Notebook on a nanobody against a NifB/NifX family molybdenum-iron cluster-binding protein

Target, a NifB/NifX family molybdenum-iron cluster-binding protein from Raoultibacter, possibly a single domain of it: MRIAVASEGLDVSPYFEHCTSFTIYTIDCGIIAECQNMPSPRLSYGSLASLLVELEVDVVIAGCMERASIHALTEASIEVVFGVVGTARAATEAYLAQTLISSDEWCDYDEETPNCMEA

Starting binder, a nanobody of 117 residues, numbered sequentially along the chain: QVQLQESGGGLVQPGGSLRLSCAASGSGLNLFFMGWYRQAPGKQRELVAAILSSGAPDYADSVKGRFTISRDNAKNTVYLQMNSLKPEDTAVYYCTAFDVRSMRFYWGQGTQVTVSS

A model of the two together, with the target as the first chain:
Amino acid sequence: MRIAVASEGLDVSPYFEHCTSFTIYTIDCGIIAECQNMPSPRLSYGSLASLLVELEVDVVIAGCMERASIHALTEASIEVVFGVVGTARAATEAYLAQTLISSDEWCDYDEETPNCMEA
Amino acid sequence: QVQLQESGGGLVQPGGSLRLSCAASGSGLNLFFMGWYRQAPGKQRELVAAILSSGAPDYADSVKGRFTISRDNAKNTVYLQMNSLKPEDTAVYYCTAFDVRSMRFYWGQGTQVTVSS
């Protein structure tokens, strides 16, 4: 099983489509066995989905995503977990522990200042 | 290990055309895509065009409609037809291939393309 995290350095990228790299975790017997860094090839959504299938990626974890990106990945039978913050490692461990939750209600990257902020 | 050999660069006037070629050689070729990146002086290397193992092309917005990428599977060769060339296309063009097994990019030596009157 492989999990790809759209990443900015060690962190989950706030925007899937603008990440600098993918952190790819290979999972063996429910634990992280390998971690590899793949620079973003800056391909279109469909081409990127095809690459991730070829890399045998089962799950993508990201921050905000466009619906077109979500659609391209789910059409390729890749599970998408978006609206995630924190480090790529912590997000992956939370996914494996079944405590990571996907939500698109938090992410409207078309807005400059979300009206949900307080403190 | 993959070896890439570019050819076809040169000097051309604005509005002109060039065709770049890149031949891949090596044992156990399992290349997800082949393509072209370019780097102008003082700028980051950027995607120009790629062609996937499926045959599907992928283009940067700046070259879409002017450049055409194609592939000859029998020769393990990728071609970039560059039409309606502009001065901003001036760069070193690098052939690249992505190997799925190693998750590595392989790069050619680069070929200079200069668009100037």
């Amino acid at each position: 099983m492989r999990i790809a995290v759209a990443s900015e350095g060690l962190d989950v990228s706030p925007y899937f489509e603008h990440c600098t790299s993918f952190t790819i975790y290979t999972i063996d017997c429910g634990i992280i066995a390998e971690c590899q860094n793949m620079p973003s090839p800056r391909l279109s959504y469909g081409s990127l989905a095809s690459l991730l299938v070829e890399l045998e990626v089962d799950v993508v974890i990201a921050g905000c995503m466009e619906r077109a990106s979500i659609h391209a990945l789910t059409e390729a039978s890749i599970e998408v977990v978006f609206g995630v913050v924190g480090t790529a490692r912590a997000a992956t461990e939370a996914y494996l522990a079944q405590t990571l939750i996907s939500s698109d209600e938090w992410c409207d990257y078309d807005e400059e200042t979300p009206n949900c902020m307080e403190a | 290990q993959v070896q890439l050999q570019e050819s076809g660069g040169g000097l051309v006037q604005p509005g002109g055309s060039l065709r770049l070629s890149c031949a891949a050689s090596g044992s156990g070729l399992n290349l997800f895509f082949m393509g072209w990146y370019r780097q102008a002086p003082g700028k980051q290397r950027e995607l120009v065009a790629a062609i996937l193992s499926s045959g599907a092309p992928d283009y940067a917005d700046s070259v879409k409609g002017r450049f055409t990428i194609s592939r000859d599977n029998a020769k393990n060769t990728v071609y970039l037809q560059m039409n309606s060339l502009k001065p901003e296309d001036t760069a070193v063009y690098y052939c690249t291939a992505f190997d799925v097994r190693s998750m590595r990019f392989y790069w050619g030596q680069g070929t200079q393309v200069t668009v100037s009157s």

Every structure, contact and effect on binding given here was computed by a prediction model; none was measured in a laboratory.

The first variant was S53R, a replacement in CDR2 of the binder. Its association with the target was predicted to be on par with that of the template, which here was the starting binder, and the template stayed as it was. S53 had no steady contact with the target. The new R53 formed a salt bridge with the target's E54, a helix residue. Opposite charges suit each other, but a salt bridge at a surface also costs both partners some of their contact with water, which may be why the gain and the cost came out even.

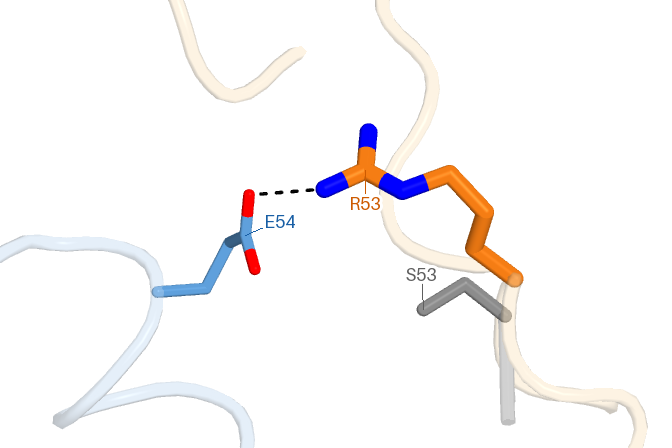
Close-up of S53R, with the old side chain gray, the new one orange and the target's E54 blue. These views use one predicted model apiece and draw its polar contacts as dashes; the text follows the consensus of the predictions, so the two can differ.

The next variant was F32L + F98W, one replacement in CDR1 and one in CDR3. In short: likely much worse binding, by prediction, and the template was kept. In the template, F32 lay against the target's S50, L51 and E54, while F98 lay against M38 and L51, so both aromatic rings sat along the same helix. For the variant the model gave no placement that could be trusted, so its new contacts cannot be read. Leucine is smaller than phenylalanine and tryptophan is larger, and either misfit could have upset the packing. With both made together, neither can be blamed alone.

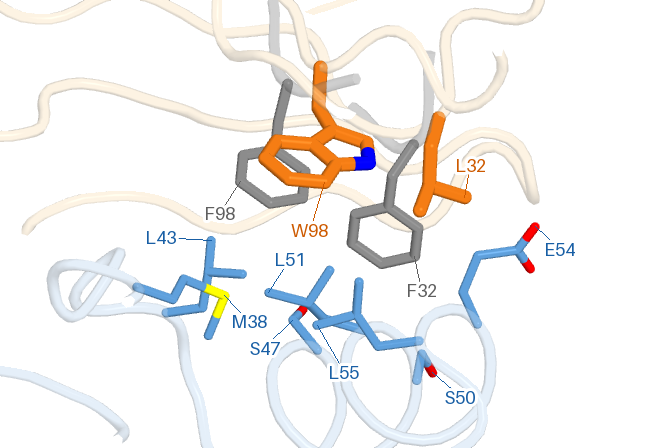
Close-up of F32L + F98W, the variant laid onto the template's pose, with the target's M38, L43, S47, S50, L51, E54 and L55.

The variant M103I came next, a replacement in CDR3. With it, the binder's predicted affinity climbed, and M103I was carried forward into the template. M103 had rested against the target's I24, Q36 and L55. I103 rested against Q36, M38 and L55, giving up I24 and taking on M38. Both side chains are greasy and suit this patch between strand and helix. Isoleucine is the more compact of the two and may fill the space more neatly, though the exchange of one neighbor for another explains the gain only in part.

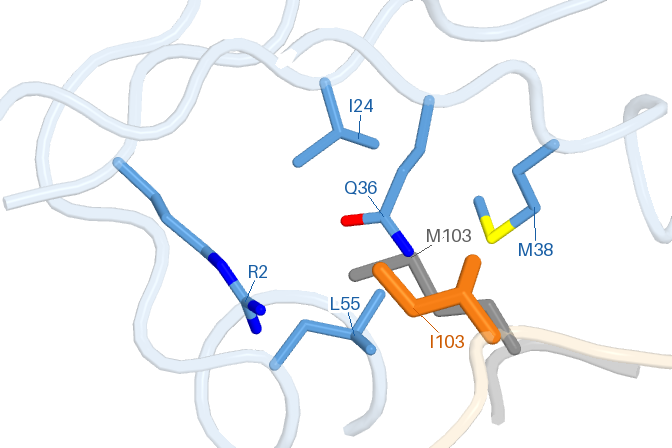
Close-up of M103I, with the target's R2, I24, Q36, M38 and L55.

L31I followed, a replacement in CDR1. Log, predicted: mut=L31I vs ref=template -> equivalent. The template was not changed. Neither L31 nor I31 had a steady contact with the target. The two side chains are the same size and equally greasy, so a swap between them away from the interface would be expected to matter little.

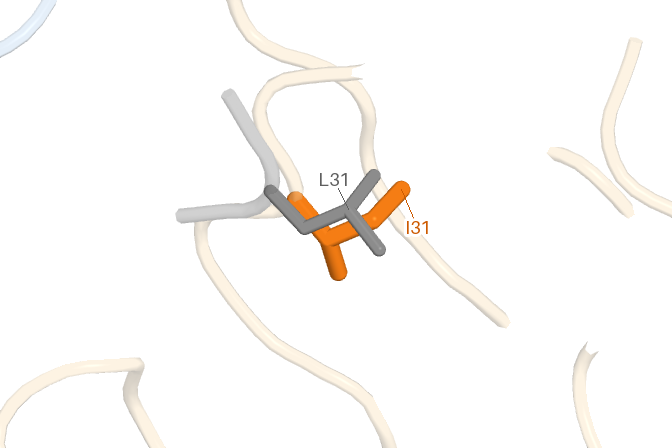
Close-up of L31I, where no target residue is close enough to be drawn.

In S102L the replacement was in CDR3, next to position 103. Of the two, the template and the S102L variant, neither was predicted to be the better binder of the target, and the template stood. S102 only grazed the target's Q36, and L102 did the same. A larger, greasier side chain had been put in without finding a greasy partner on the target, which fits the lack of any predicted change.

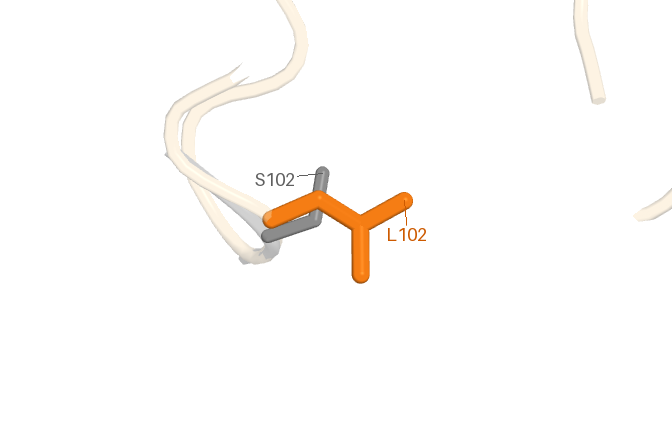
Close-up of S102L, where no target residue is close enough to be drawn.

The variant D58E changed a CDR2 residue. Its association with the target was predicted to be weaker than the template's, and the replacement was dropped. D58 lay against the target's L43 and S44, and its side chain made hydrogen bonds to the backbone of S44 and to the side chains of S44 and S47. E58 kept all of these and also lay against S47. The charge was the same and the contacts looked intact, so the list of contacts does not account for the loss. Glutamate is longer than aspartate, and the extra length may fit less comfortably in the same small site.

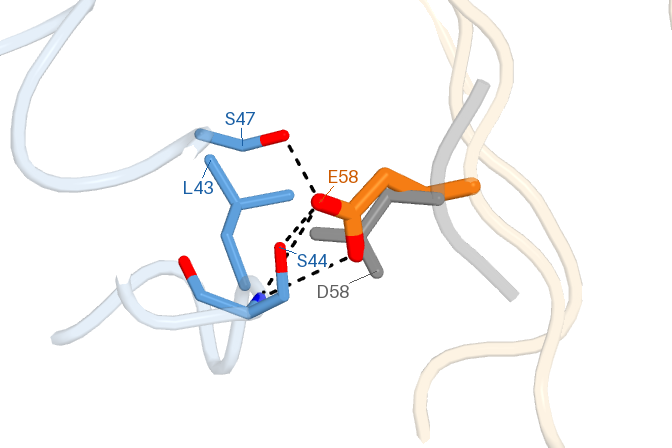
Close-up of D58E, with the target's L43, S44 and S47.

L29E + L31I paired two replacements in CDR1. In short: likely better binding, by prediction, and both were carried into the template, which now held M103I, L29E and L31I. Neither position had a steady contact with the target before or after. The one listed change elsewhere was a loss, as the binder's F98 no longer rested against the target's L55. Contacts therefore do not explain the gain. L31I alone, on the same template, had made no predicted difference, so the improvement seems to need L29E, either by itself or together with I31. An exposed greasy residue had become a charged one, which water tolerates better, but whether that is the cause is open.

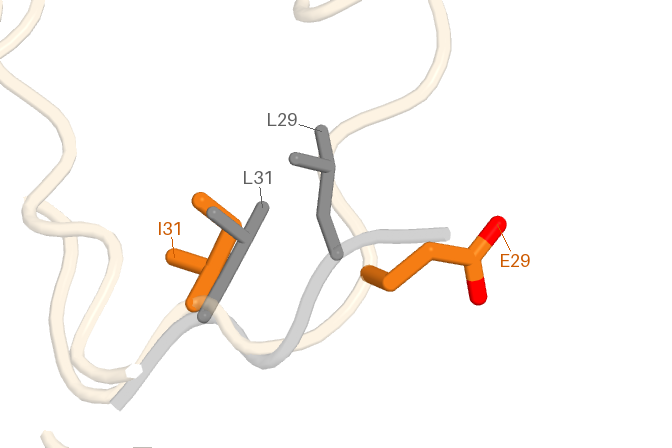
Close-up of L29E + L31I, where no target residue is close enough to be drawn.

F98L was a single replacement in CDR3. With it, the predicted affinity slipped, and the template kept its phenylalanine. F98 had rested against the target's M38 and L51; L98 only skimmed M38, L51 and L55. The neighborhood shifted too. The binder's D58 came to rest against S47, the backbone of its S102 made a hydrogen bond to the target's Q36, and F105 moved from P41 to M38, while F32 lost S50. These new contacts evidently did not make up the difference. The likely reason is size: leucine is greasy enough for this patch, but it lacks the broad aromatic face that covered M38 and L51.

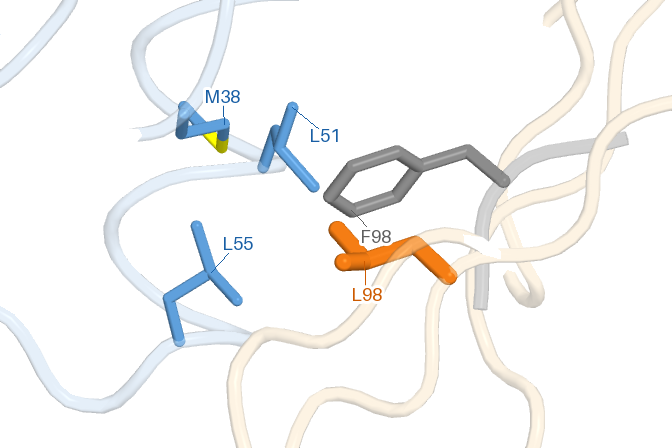
Close-up of F98L, with the target's M38, L51 and L55.

L52A was a replacement in CDR2. Log, predicted: mut=L52A vs ref=template -> much worse. The template was kept. L52 rested against the target's S47, on the helix, and A52 reached nothing steadily. Elsewhere D58 came to rest against S47 and F98 against L55, with no predicted rescue. Alanine is much smaller than leucine and probably leaves a gap where the side chain had been. Still, the predicted loss was large for a residue with so modest a contact, and the contacts alone do not fully explain it.

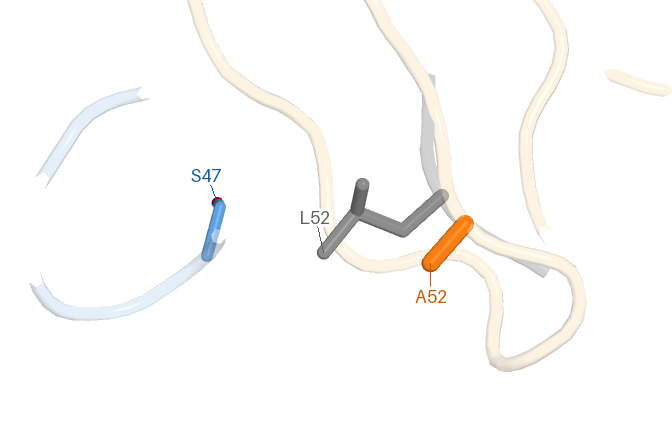
Close-up of L52A, with the target's S47.

A56T was another replacement in CDR2. Of the two, the template and the A56T variant, neither was expected to bind the target better, and the template was left alone. A56 had no steady contact with the target, and T56 had none either. Threonine is slightly larger and adds a hydroxyl group, but with no target residue in reach, that group had nothing to bond to across the interface.

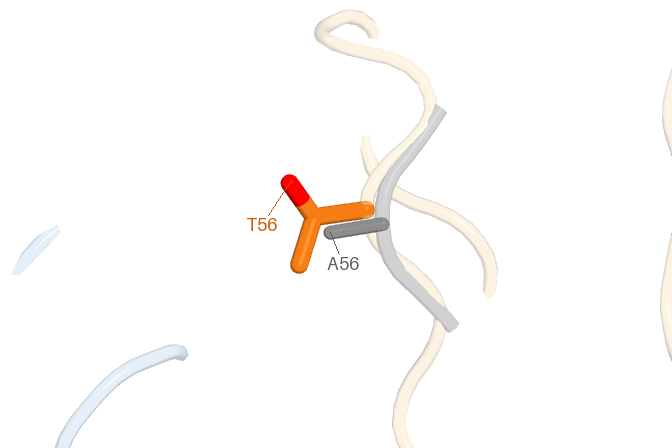
Close-up of A56T, where no target residue is close enough to be drawn.

The variant D58S + F98V joined a replacement in CDR2 to one in CDR3. Its association with the target was predicted to be far weaker than the template's, and neither replacement was kept. D58 had been hydrogen-bonded to the target's S44, through both backbone and side chain, and to S47, while F98 covered M38 and L51. The model found no reliable placement for the variant, so what S58 and V98 might touch is unknown. Serine lacks aspartate's charge and valine is much smaller than phenylalanine, so both sites were plausibly weakened, but the pair does not show how the loss was shared.

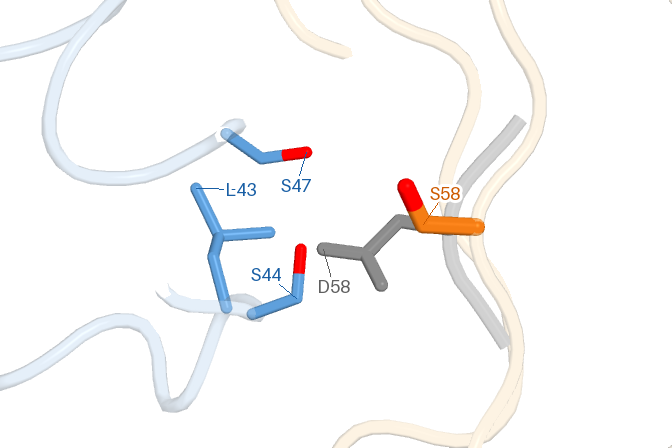
Close-up of D58S, the variant laid onto the template's pose, with the target's L43, S44 and S47.

S53R was then made again, this time on the template carrying M103I, L29E and L31I. In short: likely no change in binding, by prediction, and the template was kept. As before, S53 had no steady contact and R53 formed a salt bridge with the target's E54. The result matched the one seen on the starting binder, which again suggests that the attraction between the charges is roughly cancelled by what it costs to draw them out of water.

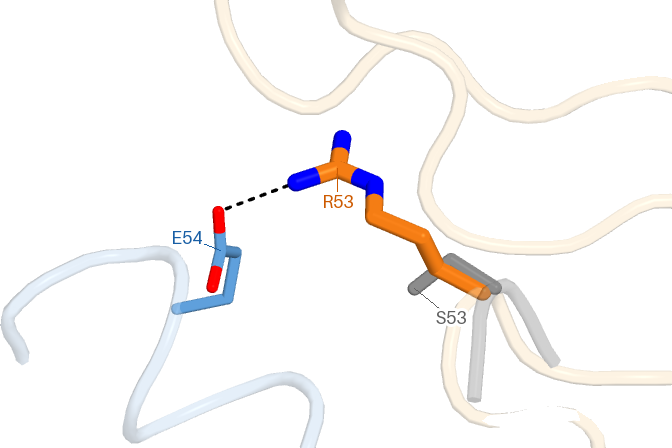
Close-up of S53R on the later template, with the target's E54.

R104L was a replacement in CDR3, between positions 103 and 105, which both meet the target. With it, the predicted affinity was preserved, and the template did not change. Neither R104 nor L104 had a steady contact with the target. The only listed difference was that the binder's D58 came to rest against S47. Losing a positive charge here had no predicted cost, in keeping with a side chain that had no partner on the target.

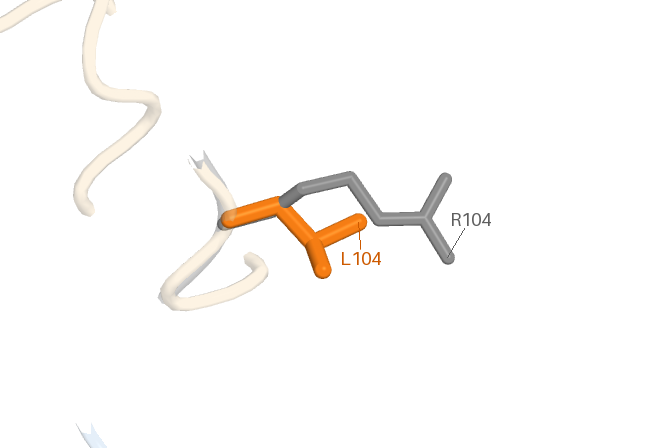
Close-up of R104L, where no target residue is close enough to be drawn.

F105M replaced a CDR3 residue that did touch the target. Log, predicted: mut=F105M vs ref=template -> equivalent. The template kept F105. That ring rested against the target's P39 and P41, whereas M105 just brushed P39. Contact was lost without a predicted penalty, so this edge of the interface seems to carry little of the binding. Methionine is also greasy, and that may be enough beside the prolines.

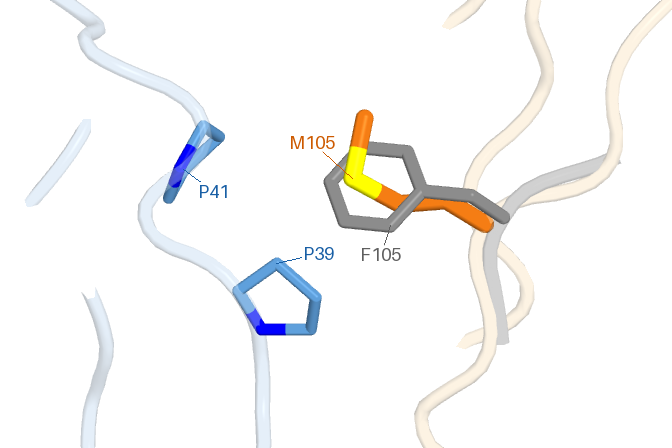
Close-up of F105M, with the target's P39 and P41.

S102L was also made a second time, now alongside L29E and L31I. Of the two, the template and the S102L variant, the better predicted binder of the target was the variant, and S102L joined the template. The direct contact was as slight as before, since S102 and L102 both only grazed the target's Q36. Elsewhere D58 gained a contact with S47, but the same gain had come with R104L, which made no predicted difference. The contacts therefore do not explain the result, nor why this replacement had been neutral on the earlier template. It may depend on the CDR1 changes, and the evidence goes no further.

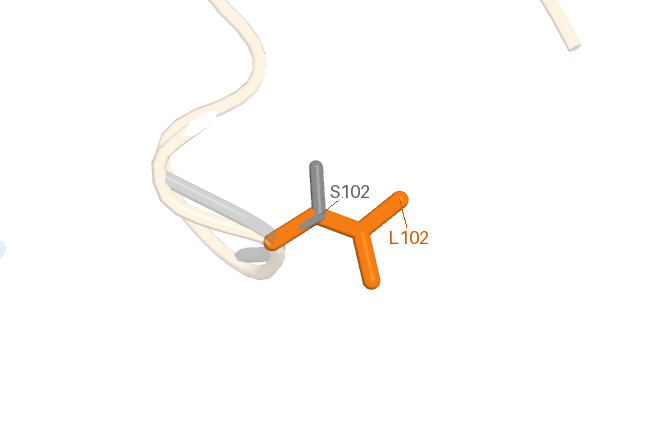
Close-up of S102L on the later template, where no target residue is close enough to be drawn.

The variant D58A + F98W again joined CDR2 and CDR3. Its association with the target was predicted to be far weaker than the template's, and both replacements were set aside. D58 had its hydrogen bonds to the target's S44 and S47 and rested against both; F98 rested against M38 and L51. No dependable placement came out for the variant. Alanine cannot make aspartate's side-chain hydrogen bonds, and tryptophan is bulkier than phenylalanine, so either change could have done harm. The pair does not separate them.

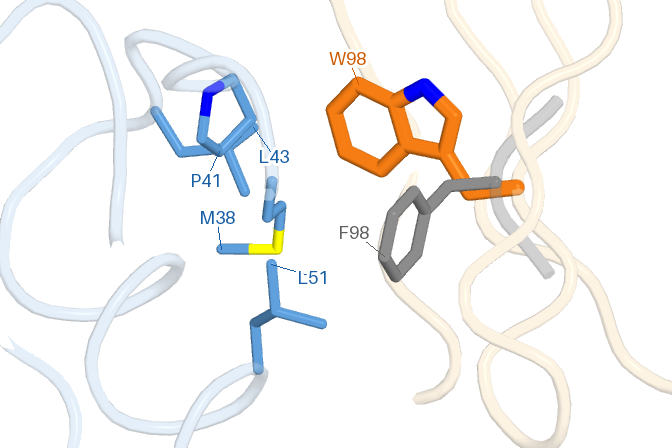
Close-up of F98W, the variant laid onto the template's pose, with the target's M38, P41, L43 and L51.

I103T was a replacement in CDR3. In short: likely worse binding, by prediction, and I103 stayed in the template. I103 rested against the target's I24, Q36, M38 and L55, while T103 kept only M38. Threonine is smaller and more polar than isoleucine, so it probably fills this largely greasy patch less well. Here the loss of contact and the predicted loss of binding agree.

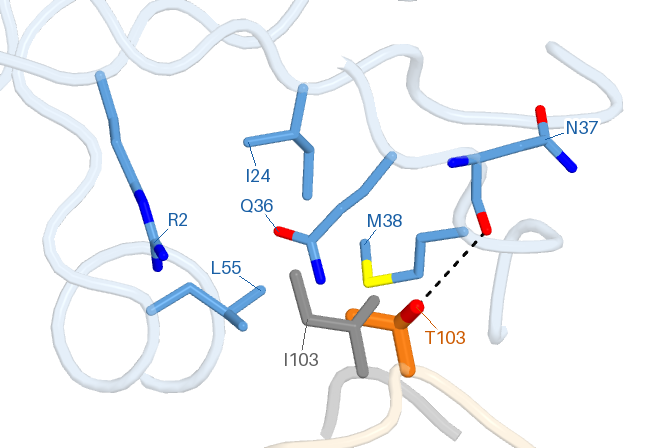
Close-up of I103T, with the target's R2, I24, Q36, N37, M38 and L55.

D58M + I103Y changed CDR2 and CDR3 together. With both, the predicted affinity fell sharply, and the template was kept. The binder also settled in a different pose. M58 rested against the target's S47 and L51, without any of D58's hydrogen bonds. Y103 rested against R2, I24, Q36 and L55, and its side chain made a hydrogen bond to the backbone of L55, but M38 was lost. Methionine has no charge to offer S44 and S47, and tyrosine is much larger than isoleucine. Either could have pushed the binder out of its earlier position, and which one did so is not resolved.

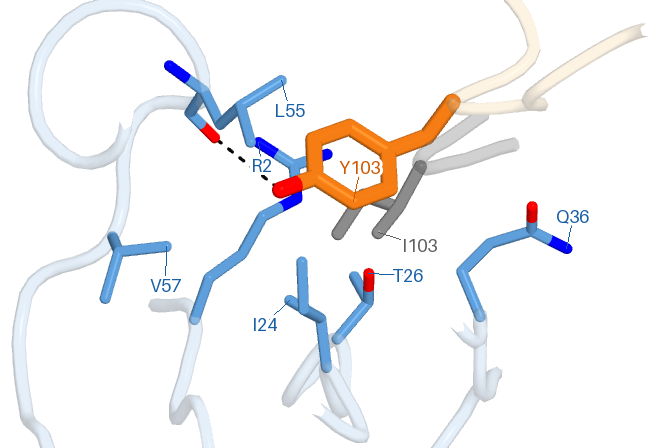
Close-up of I103Y, the old binder laid onto the new pose, with the target's R2, I24, T26, Q36, L55 and V57.

S53R + A56T put two CDR2 replacements together. Log, predicted: mut=S53R + A56T vs ref=template -> equivalent. Neither was carried forward. R53 again formed its salt bridge with the target's E54, T56 again touched nothing steadily, and D58 no longer rested against S47. Each replacement had been neutral alone, and the pair behaved the same way, as might be expected of one side chain with an evenly balanced salt bridge and another with no partner.

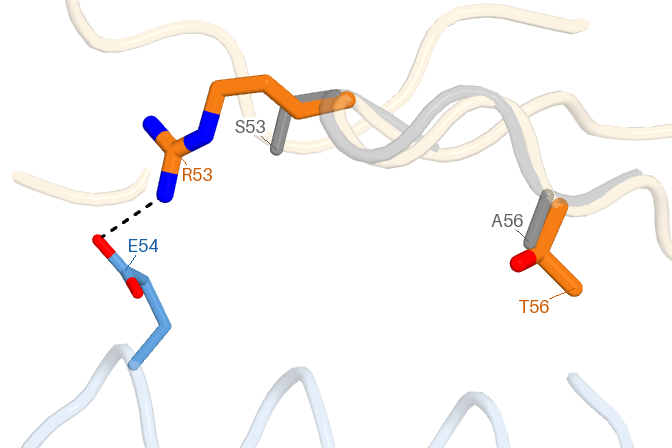
Close-up of S53R + A56T, with the target's E54.

The best design overall was therefore the template that came out of the second S102L trial, carrying L29E, L31I, S102L and M103I. It was predicted to bind far better than the starting binder, and its interface was modelled with confidence.

Best design: QVQLQESGGGLVQPGGSLRLSCAASGSGENIFFMGWYRQAPGKQRELVAAILSSGAPDYADSVKGRFTISRDNAKNTVYLQMNSLKPEDTAVYYCTAFDVRLIRFYWGQGTQVTVSS

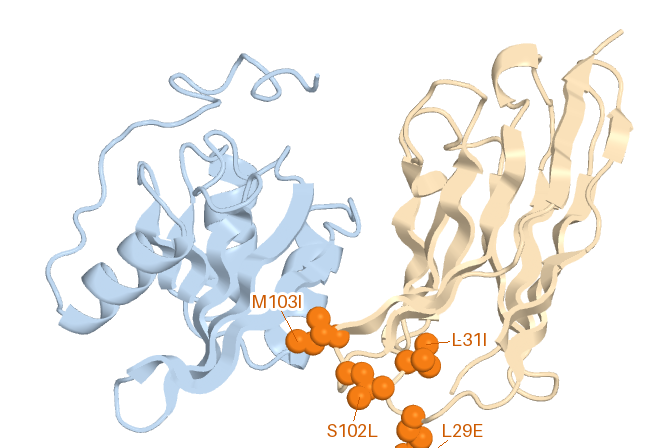
The whole complex of the best design, with the target pale blue, the binder pale orange and the side chains that differ from the starting binder shown as orange spheres.

Taken together, the predictions favor a binder that sets greasy side chains against the target's strand and helix and a short acidic one against the loop beside them. At 103, the patch formed by I24, Q36, M38 and L55 favors a compact greasy residue: isoleucine was predicted better than methionine, and threonine worse. Tyrosine failed there only in company with D58M, so the case against it is weaker. At 98, phenylalanine is favored over M38 and L51. Leucine alone was worse, while valine and tryptophan appeared only in pairs that did much worse. At 52, leucine is worth keeping beside S47, since alanine brought a large predicted loss.

At 58, aspartate is favored for its hydrogen bonds to S44 and S47. Even glutamate, with the same charge, was predicted worse; serine, alanine and methionine went with large losses, though always beside a second replacement. F32, against S50, L51 and E54, is best left alone, although its one replacement was never separated from F98W. F105 looks more forgiving, as methionine served equally well. F33, Y37, L47 and V100 also meet the target in the best design, but they were never varied, so their importance is untested.

Away from these positions, new contacts were a poor guide. An arginine at 53 gained a salt bridge with E54 each time without any predicted benefit, and changes at 56 and 104 were neutral. The gains that came with L29E + L31I and with S102L had no clear source in the contacts, and S102L helped only on the later template, so such replacements merit a second trial when the template changes. What the predictions advise against is shrinking L52 or F98, putting a smaller, more polar residue at 103, and altering D58, even conservatively.